Researcher: The target is lactoylglutathione lyase, with this sequence: MFPTHPHSQPVLTSVAAHLYVRDINASTGFFATKLGFTVDFVYGDPPFYAQVSRDNARLALRSMDESFFAEDIRQREDLLSASITLAGADEIKHLFLAYKAADVPIAQSLRTEPWQAQTFIVKDPDGNLILFAGPAD

The starting minibinder is: SKEVKKEIKEENKKIVKKFQEAIRPYMSRSQRRKWREKYMDAEVTEEIVERLLKQIKGAKKMAKDDPYVQEVAEELEKRAEKLLEKVKKQ

Co-folded model of the target and the binder:
């Protein structure tokens, strides 16, 4: 039997958002201690790239010089850097309450959307907005 | 000797250039400049080569799904280890 499959379509297997940050060590600390992510690795000398993950959610952190953050359109336009989906209504409620209890900066408190989702938005130390979404009750 | 020091400098330059090209997508322009200053333009010491070797090994983890980076890192790891031994003898 041939090991190849001539009819198969290319398969996209994953995606990761790249978040731009000022300081890799500060950002990995925030994601680990405040958001409960695992720091998978830190790379560079000095560090300029890291990967953090929690469950199936994976983010790359990339450092940039302060000039990147000057006149930051992301802040001015309230741009999302990433969206993360949770499977259950109780799960997103629990996560929101855990993040509030940990004093995570909240850009949007938990609310129900017209399309039967619950969402909230957190802000990282560099102004990245991260949306969390789960089903409504 | 002078000849050995020249060989060390030339080999280090080749390693750094080839490695930087392989990991170029993971670096900004500013980071590429700072990397050259640290690893290629400075004196080639035991400490510098040890740090370079650590970075070559770390790239396999950073780019684990990139077979080109994997192949280049495997080659350059061996070359950097050999270079480190030459530097230690100086």
């Amino acid at each position: 039997m041939f090991p190849t499959h001539p009819h198969s379509q290319p398969v996209l297997t994953s995606v990761a958002a790249h978040l731009y940050v000022r300081d890799i060590n500060a950002s990995t600390g925030f994601f680990a201690t405040k958001l409960g992510f695992t720091v998978d690795f830190v790379y560079g000398d000095p560090p300029f790239y890291a990967q953090v993950s929690r469950d199936n959610a994976r983010l790359a952190l990339r450092s940039m010089d302060e000039s990147f953050f000057a006149e930051d359109i992301r802040q001015r336009e309230d741009l999302l850097s990433a969206s993360i989906t949770l499977a259950g209504a109780d799960e997103i409620k629990h996560l929101f309450l855990a993040y509030k209890a940990a004093d995570v900066p909240i850009a949007q408190s938990l609310r129900t959307e017209p399309w039967q989702a619950q969402t909230f938005i957190v802000k990282d130390p560099d102004g990245n907005l991260i949306l969390f979404a789960g089903p409504a009750d | 000797s002078k000849e050995v020091k020249k060989e060390i400098k030339e080999e280090n330059k080749k390693i750094v250039k080839k490695f930087q090209e392989a990991i170029r997508p993971y670096m900004s322009r500013s980071q590429r400049r700072k990397w050259r200053e640290k690893y290629m333009d400075a004196e080639v010491t035991e400490e510098i080569v040890e740090r370079l070797l650590k970075q070559i090994k770390g790239a396999k983890k950073m780019a684990k799904d990139d077979p080109y980076v994997q192949e280049v890192a495997e080659e350059l790891e061996k070359r950097a280890e050999k270079l480190l031994e030459k530097v230690k003898k100086q």

Modeller: All structures and binding changes here are computed predictions, not experimental observations.

Researcher: What happens with R51A, Q55A and K61H in the binder's third helix?

Modeller: The predicted effect is negative. Ala51 loses arginine's salt bridge to target Asp45. Ala55 keeps a backbone hydrogen bond to target Tyr43 but gives up glutamine's packing along Tyr43, Gly44 and Asp45. His61 only grazes target Phe41, where lysine packed. The second helix also loses contacts, so no single substitution can be blamed.

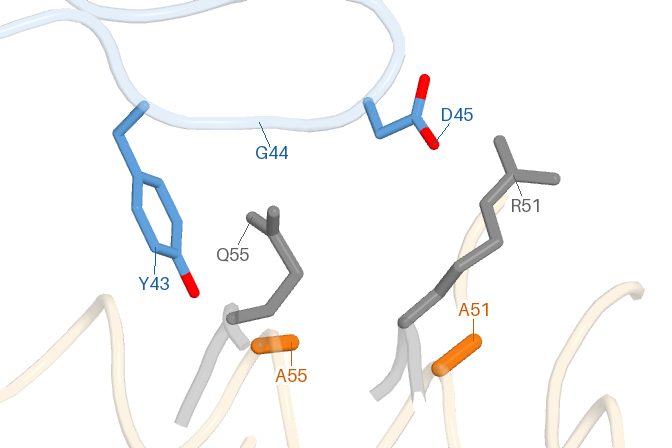
Q55A and R51A beside target Tyr43, Gly44 and Asp45, with old side chains gray, new ones orange and target residues blue. Dashes in these pictures mark polar contacts in a single prediction; the text counts only contacts that most of the models share.

Researcher: What about A59D, in the same helix?

Modeller: Its predicted effect is negative, and the complex has no reliable pose. Ala59 packs against target Tyr43, so a charged carboxylate probably sits poorly where a methyl group meets an aromatic ring.

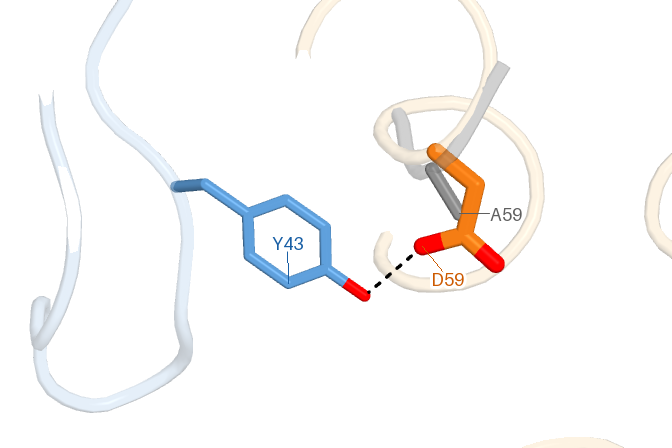
A59D beside target Tyr43.

Researcher: And Y26F, S30K and Q55K, one in each helix?

Modeller: Together they have a negative predicted effect. In the parent sequence, Tyr26 packs on target Tyr49, Ser30 hydrogen-bonds to target Asp65, and Gln55 lies along target residues 43 to 45. The candidate's placement is too uncertain to say which loss matters.

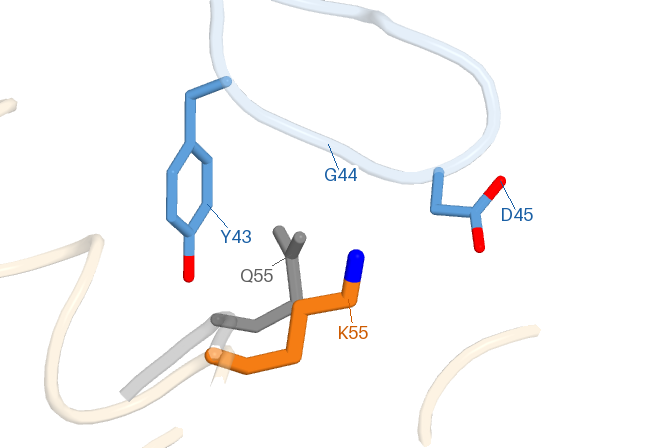
Q55K beside target Tyr43, Gly44 and Asp45.

Researcher: How does Q55R fare alone?

Modeller: The prediction is negative. Arginine retains the hydrogen bonds to target Tyr43 and Gly44 but stops packing on Gly44 and Asp45. Binder Trp35, Lys38 and Tyr39 lose contacts too. Glutamine's shorter, neutral side chain seems to fit this loop better, despite the acid nearby.

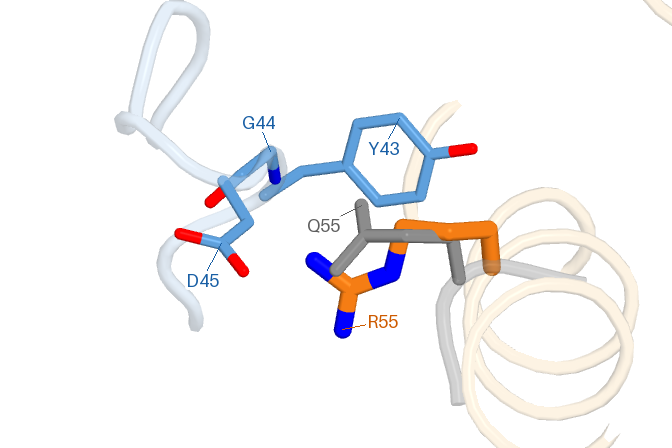
Q55R with target Tyr43, Gly44 and Asp45.

Researcher: What do F19V and M62F do?

Modeller: The predicted effect is neutral, so the parent sequence stays. Position 19, in the first helix, only brushes target Tyr43 either way. In the third helix, Phe62 packs against target Phe41, Tyr43 and Tyr49 just as methionine does, suggesting that this aromatic cluster accepts either.

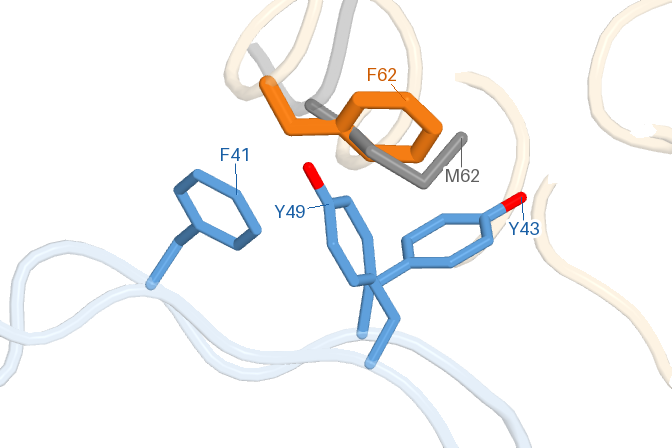
M62F among target Phe41, Tyr43 and Tyr49.

Researcher: And I23V with P25F, in the first helix?

Modeller: That pair has a negative predicted effect, with no dependable pose. Ile23 and Pro25 only skim target Tyr43 and Arg62, respectively, so their contacts explain little. Replacing proline could alter the shape of the helix's end.

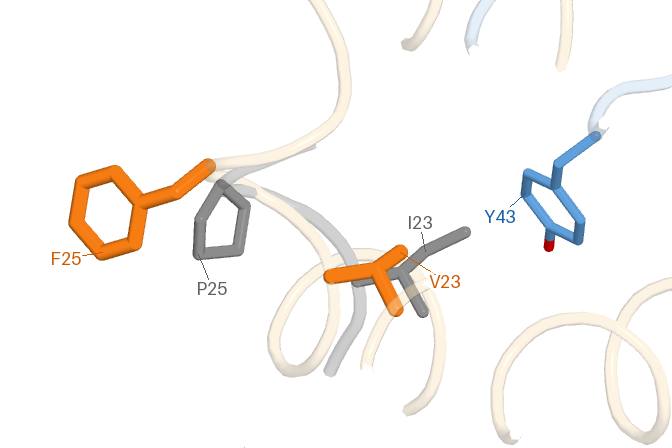
P25F and I23V, shown with target Tyr43.

Researcher: What about W35M, in the second helix?

Modeller: Predicted binding is essentially unchanged, and the substitution is not kept. Tryptophan packs on target Phe48, whereas methionine finds no stable contact, and binder Gln55 loses its hydrogen bond to target Gly44. The large ring appears dispensable.

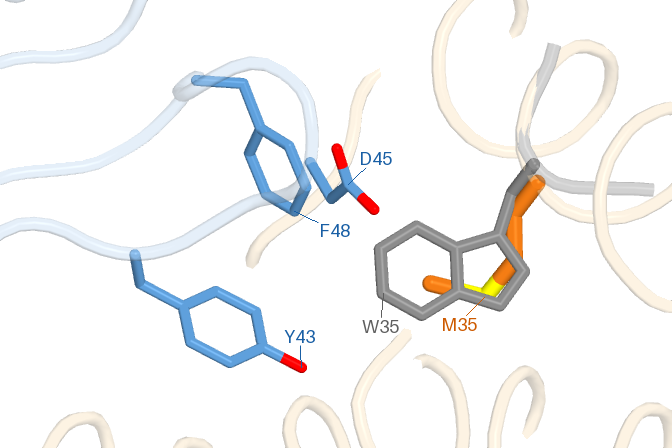
W35M near target Tyr43, Asp45 and Phe48.

Researcher: How about P25T, Y39K and Q55F?

Modeller: The predicted effect is strongly negative. The candidate removes the side chains through which Tyr39, in the second helix, and Gln55 hydrogen-bond to target Asp45 and Gly44, and again replaces the proline. Without a trustworthy pose, their shares are unclear.

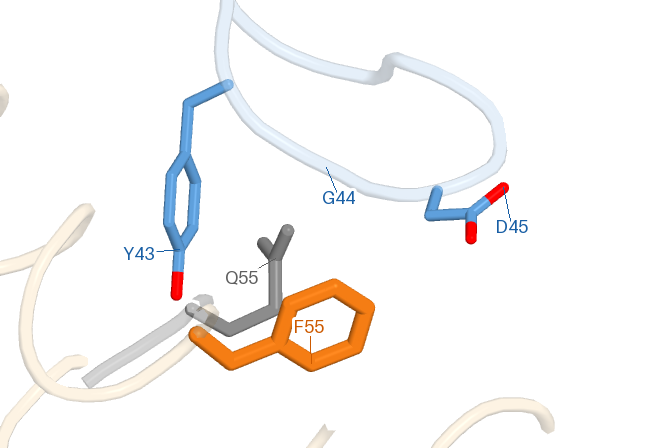
Q55F beside target Tyr43, Gly44 and Asp45.

Researcher: What does K61I do?

Modeller: It has a positive predicted effect and enters the parent sequence. Both lysine and isoleucine pack on target Phe41. A branched hydrocarbon plausibly covers that ring better, without bringing a charge against it.

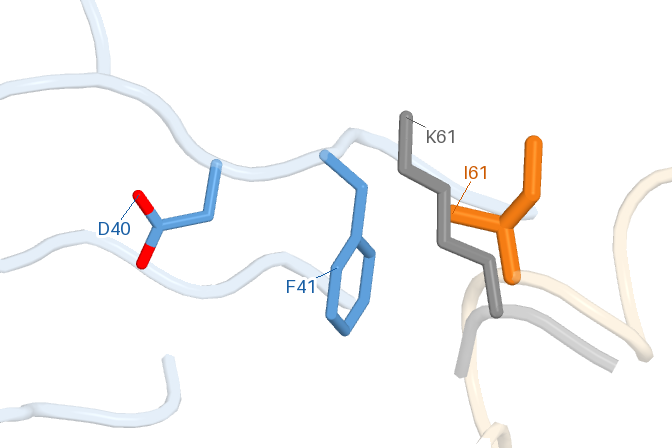
K61I next to target Asp40 and Phe41.

Researcher: And S28D with A59L?

Modeller: Here the prediction is strongly negative. In the loop after the first helix, Asp28 gains packing on target Met64, where serine had no stable contact. Leu59 still packs on target Tyr43. Those contacts don't explain the drop, though position 59 may have little room beyond alanine.

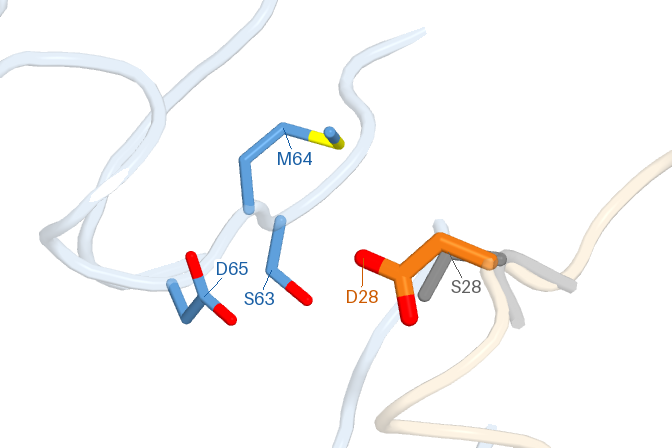
S28D near target Ser63, Met64 and Asp65.

Researcher: What about F19V, K38S and I61M?

Modeller: Their predicted effect is negative. Ser38, in the second helix, loses lysine's salt bridge and backbone hydrogen bond with target Asp45, and binder Trp35 leaves target Phe48. Met61 still packs on target Phe41, and Val19 remains peripheral. The lost charge pair is a likely cause, though it isn't isolated.

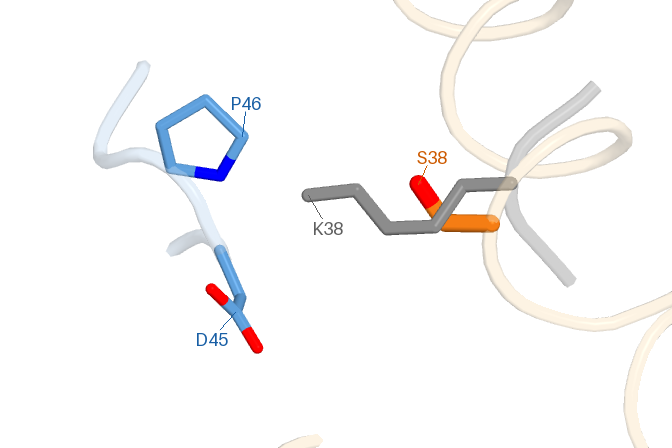
K38S beside target Asp45 and Pro46.

Researcher: How do M27R and G58A fare?

Modeller: The predicted effect is strongly negative, and the pose is unresolved. Met27, in the loop, packs on target Phe48, and arginine would bring a positive charge near target Arg62. Gly58, in the third helix, just touches target Tyr43, where an added methyl might crowd the ring. Either could contribute.

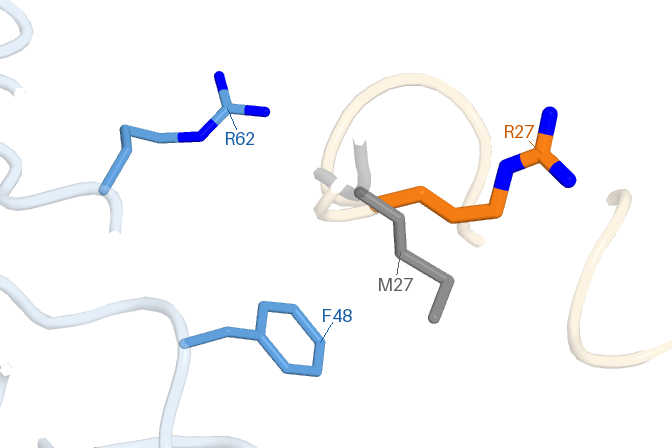
M27R with target Phe48 and Arg62, the variant overlaid on the earlier design's pose.

Researcher: And Q31N with Y39F, both in the second helix?

Modeller: The prediction is positive, and both join the parent sequence. Asn31 keeps the packing on target Phe48 and a hydrogen bond to Ser63, but loses the bond to Ser63's backbone. Phe39 gives up tyrosine's hydrogen bond to target Asp45. Those bonds appear expendable, but the contacts don't account for the gain.

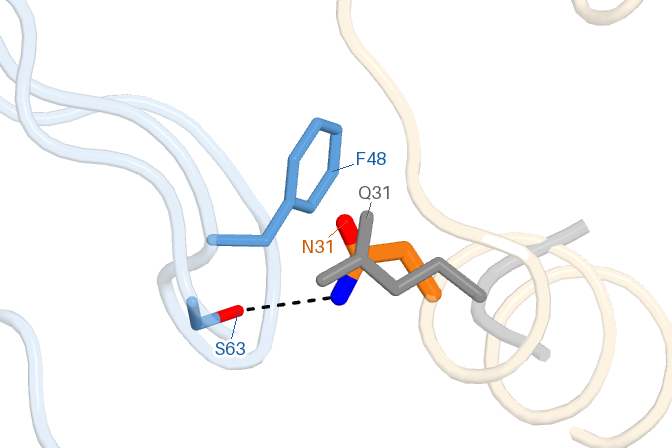
Q31N beside target Phe48 and Ser63.

Researcher: What happens with Q55F and M62L?

Modeller: They have a strongly negative predicted effect. Phe55 packs along the same target residues as glutamine but cannot hydrogen-bond to Gly44's backbone. Leu62 keeps methionine's aromatic partners, while binder Lys38 and Ala59 lose packing. Hydrophobic bulk seems a poor replacement for the amide, although leucine may share the cost.

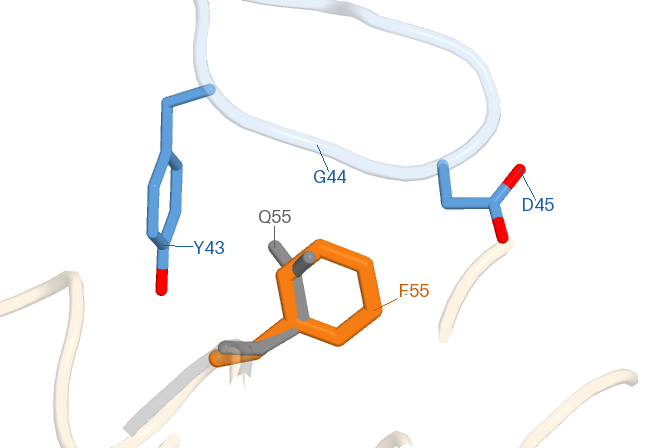
Q55F against target Tyr43, Gly44 and Asp45.

Researcher: What about F19L, Q20L and W35M?

Modeller: The predicted effect is positive, so all three enter the parent sequence. Met35 now packs on target Gly44 and Asp45 as well as Phe48. Binder Lys34 gains packing on target Pro46, while Lys38 loses its hydrogen bond to Asp45's backbone. In the first helix, Leu19 only grazes target Tyr43, and position 20 still has no stable target contact. W35M alone is neutral in the starting design, so flexible methionine may fit better only alongside the other substitutions.

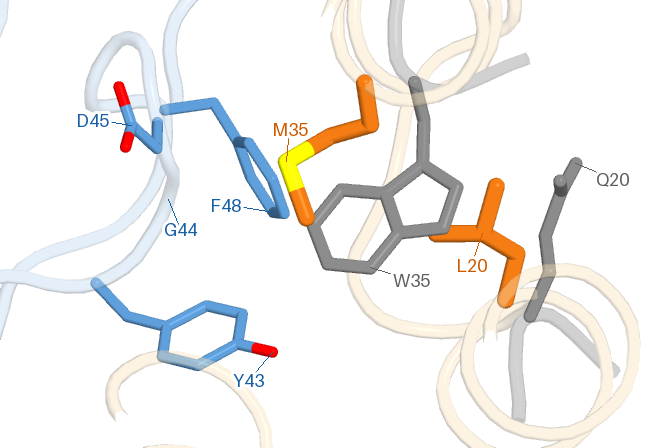
W35M and Q20L, shown with target Tyr43, Gly44, Asp45 and Phe48.

Researcher: And Y26W, R51E and M62I?

Modeller: This candidate's predicted effect is negative. Glu51 replaces the salt bridge to target Asp45 with a like charge, which probably repels it. Trp26 and Ile62 keep their predecessors' partners, but binder Gln55 and Ala59 lose packing, so charge may not be the only cause.

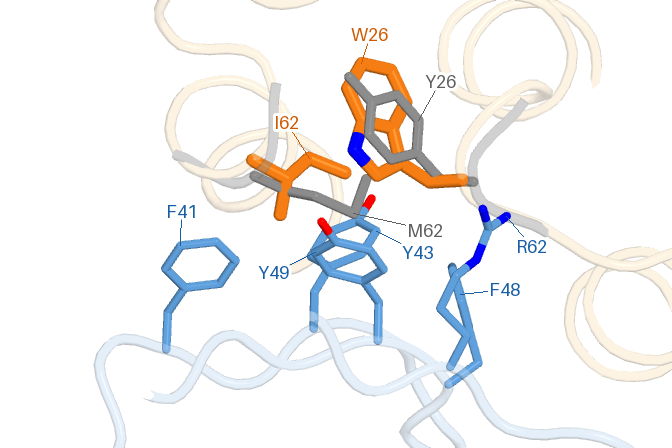
M62I and Y26W with target Phe41, Tyr43, Phe48, Tyr49 and Arg62.

Researcher: How about I23M, S30G and M62Y?

Modeller: The prediction is strongly negative. Met23 still packs on target Tyr43, but Gly30 loses serine's hydrogen bond to target Asp65. Tyr62 adds contacts with target Phe48 and Arg62, while binder Pro25 and Tyr26 lose their backbone bonds to Arg62, and Tyr26 leaves target Tyr49. The new tyrosine may be displacing the first helix's end.

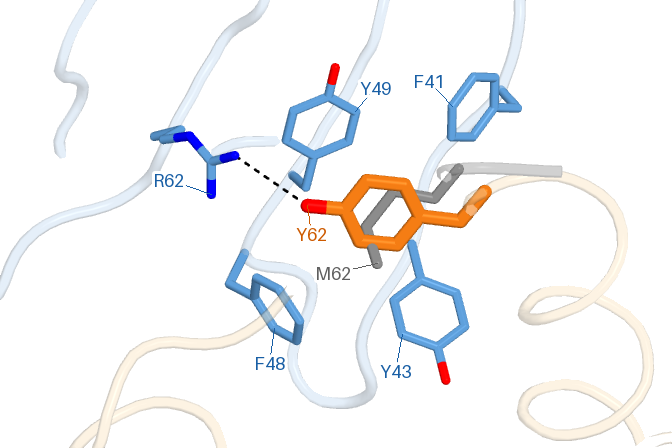
M62Y among target Phe41, Tyr43, Phe48, Tyr49 and Arg62.

Researcher: What do M27I and K38E do?

Modeller: Their predicted effect is negative. Ile27 preserves the packing on target Phe48, but Glu38 puts an acid beside target Asp45 in place of a salt bridge. Binder Met35 also loses its packing on target Gly44 and Asp45. Repulsion is the likelier explanation, though the substitutions aren't separated.

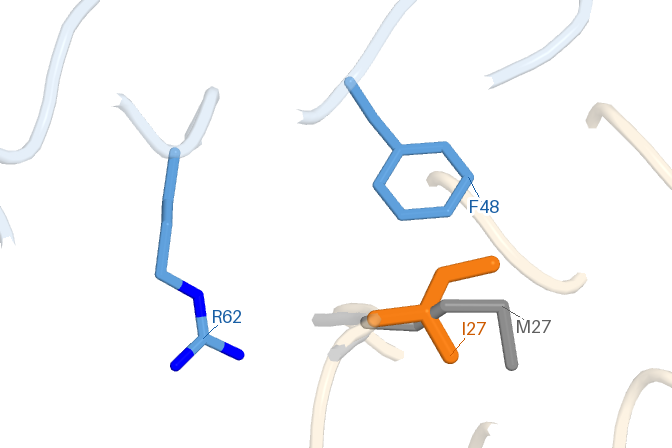
M27I beside target Phe48 and Arg62.

Researcher: Which design is best overall?

Modeller: The one carrying F19L, Q20L, Q31N, W35M, Y39F and K61I, with a confidently modelled interface and much better predicted binding than the start: SKEVKKEIKEENKKIVKKLLEAIRPYMSRSNRRKMREKFMDAEVTEEIVERLLKQIKGAKIMAKDDPYVQEVAEELEKRAEKLLEKVKKQ

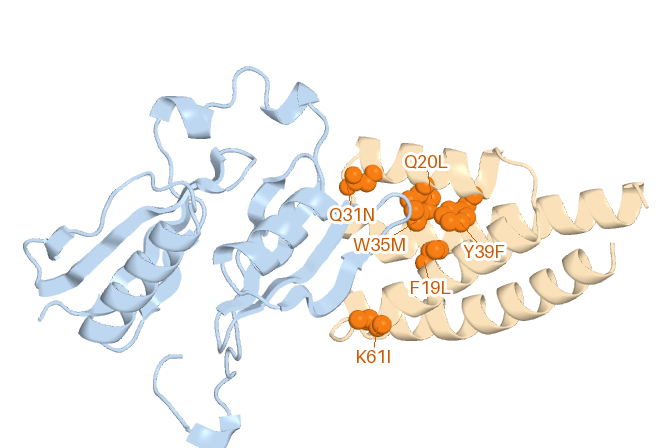
The final complex, with the target pale blue, the binder pale orange and side chains that differ from the start as orange spheres.

Researcher: What does this target want from a binder?

Modeller: The predictions favor nonpolar cover for its aromatic strand residues: Ile61 on target Phe41, methionine or perhaps phenylalanine at 62 against target Phe41, Tyr43 and Tyr49, and a small Ala59 on Tyr43. Binder Tyr26 covers target Tyr49, while Met27, Asn31 and Met35 meet target Phe48.

At the target's loops, they favor Gln55 bonding to Gly44's backbone, positive Lys38 and Arg51 beside Asp45, and Ser30 bonding to Asp65. They disfavor aspartate at 59 and arginine at 55. On the weaker evidence of combined substitutions, they also disfavor acids at 38 or 51, other replacements for Gln55, tyrosine at 62 and loss of Pro25.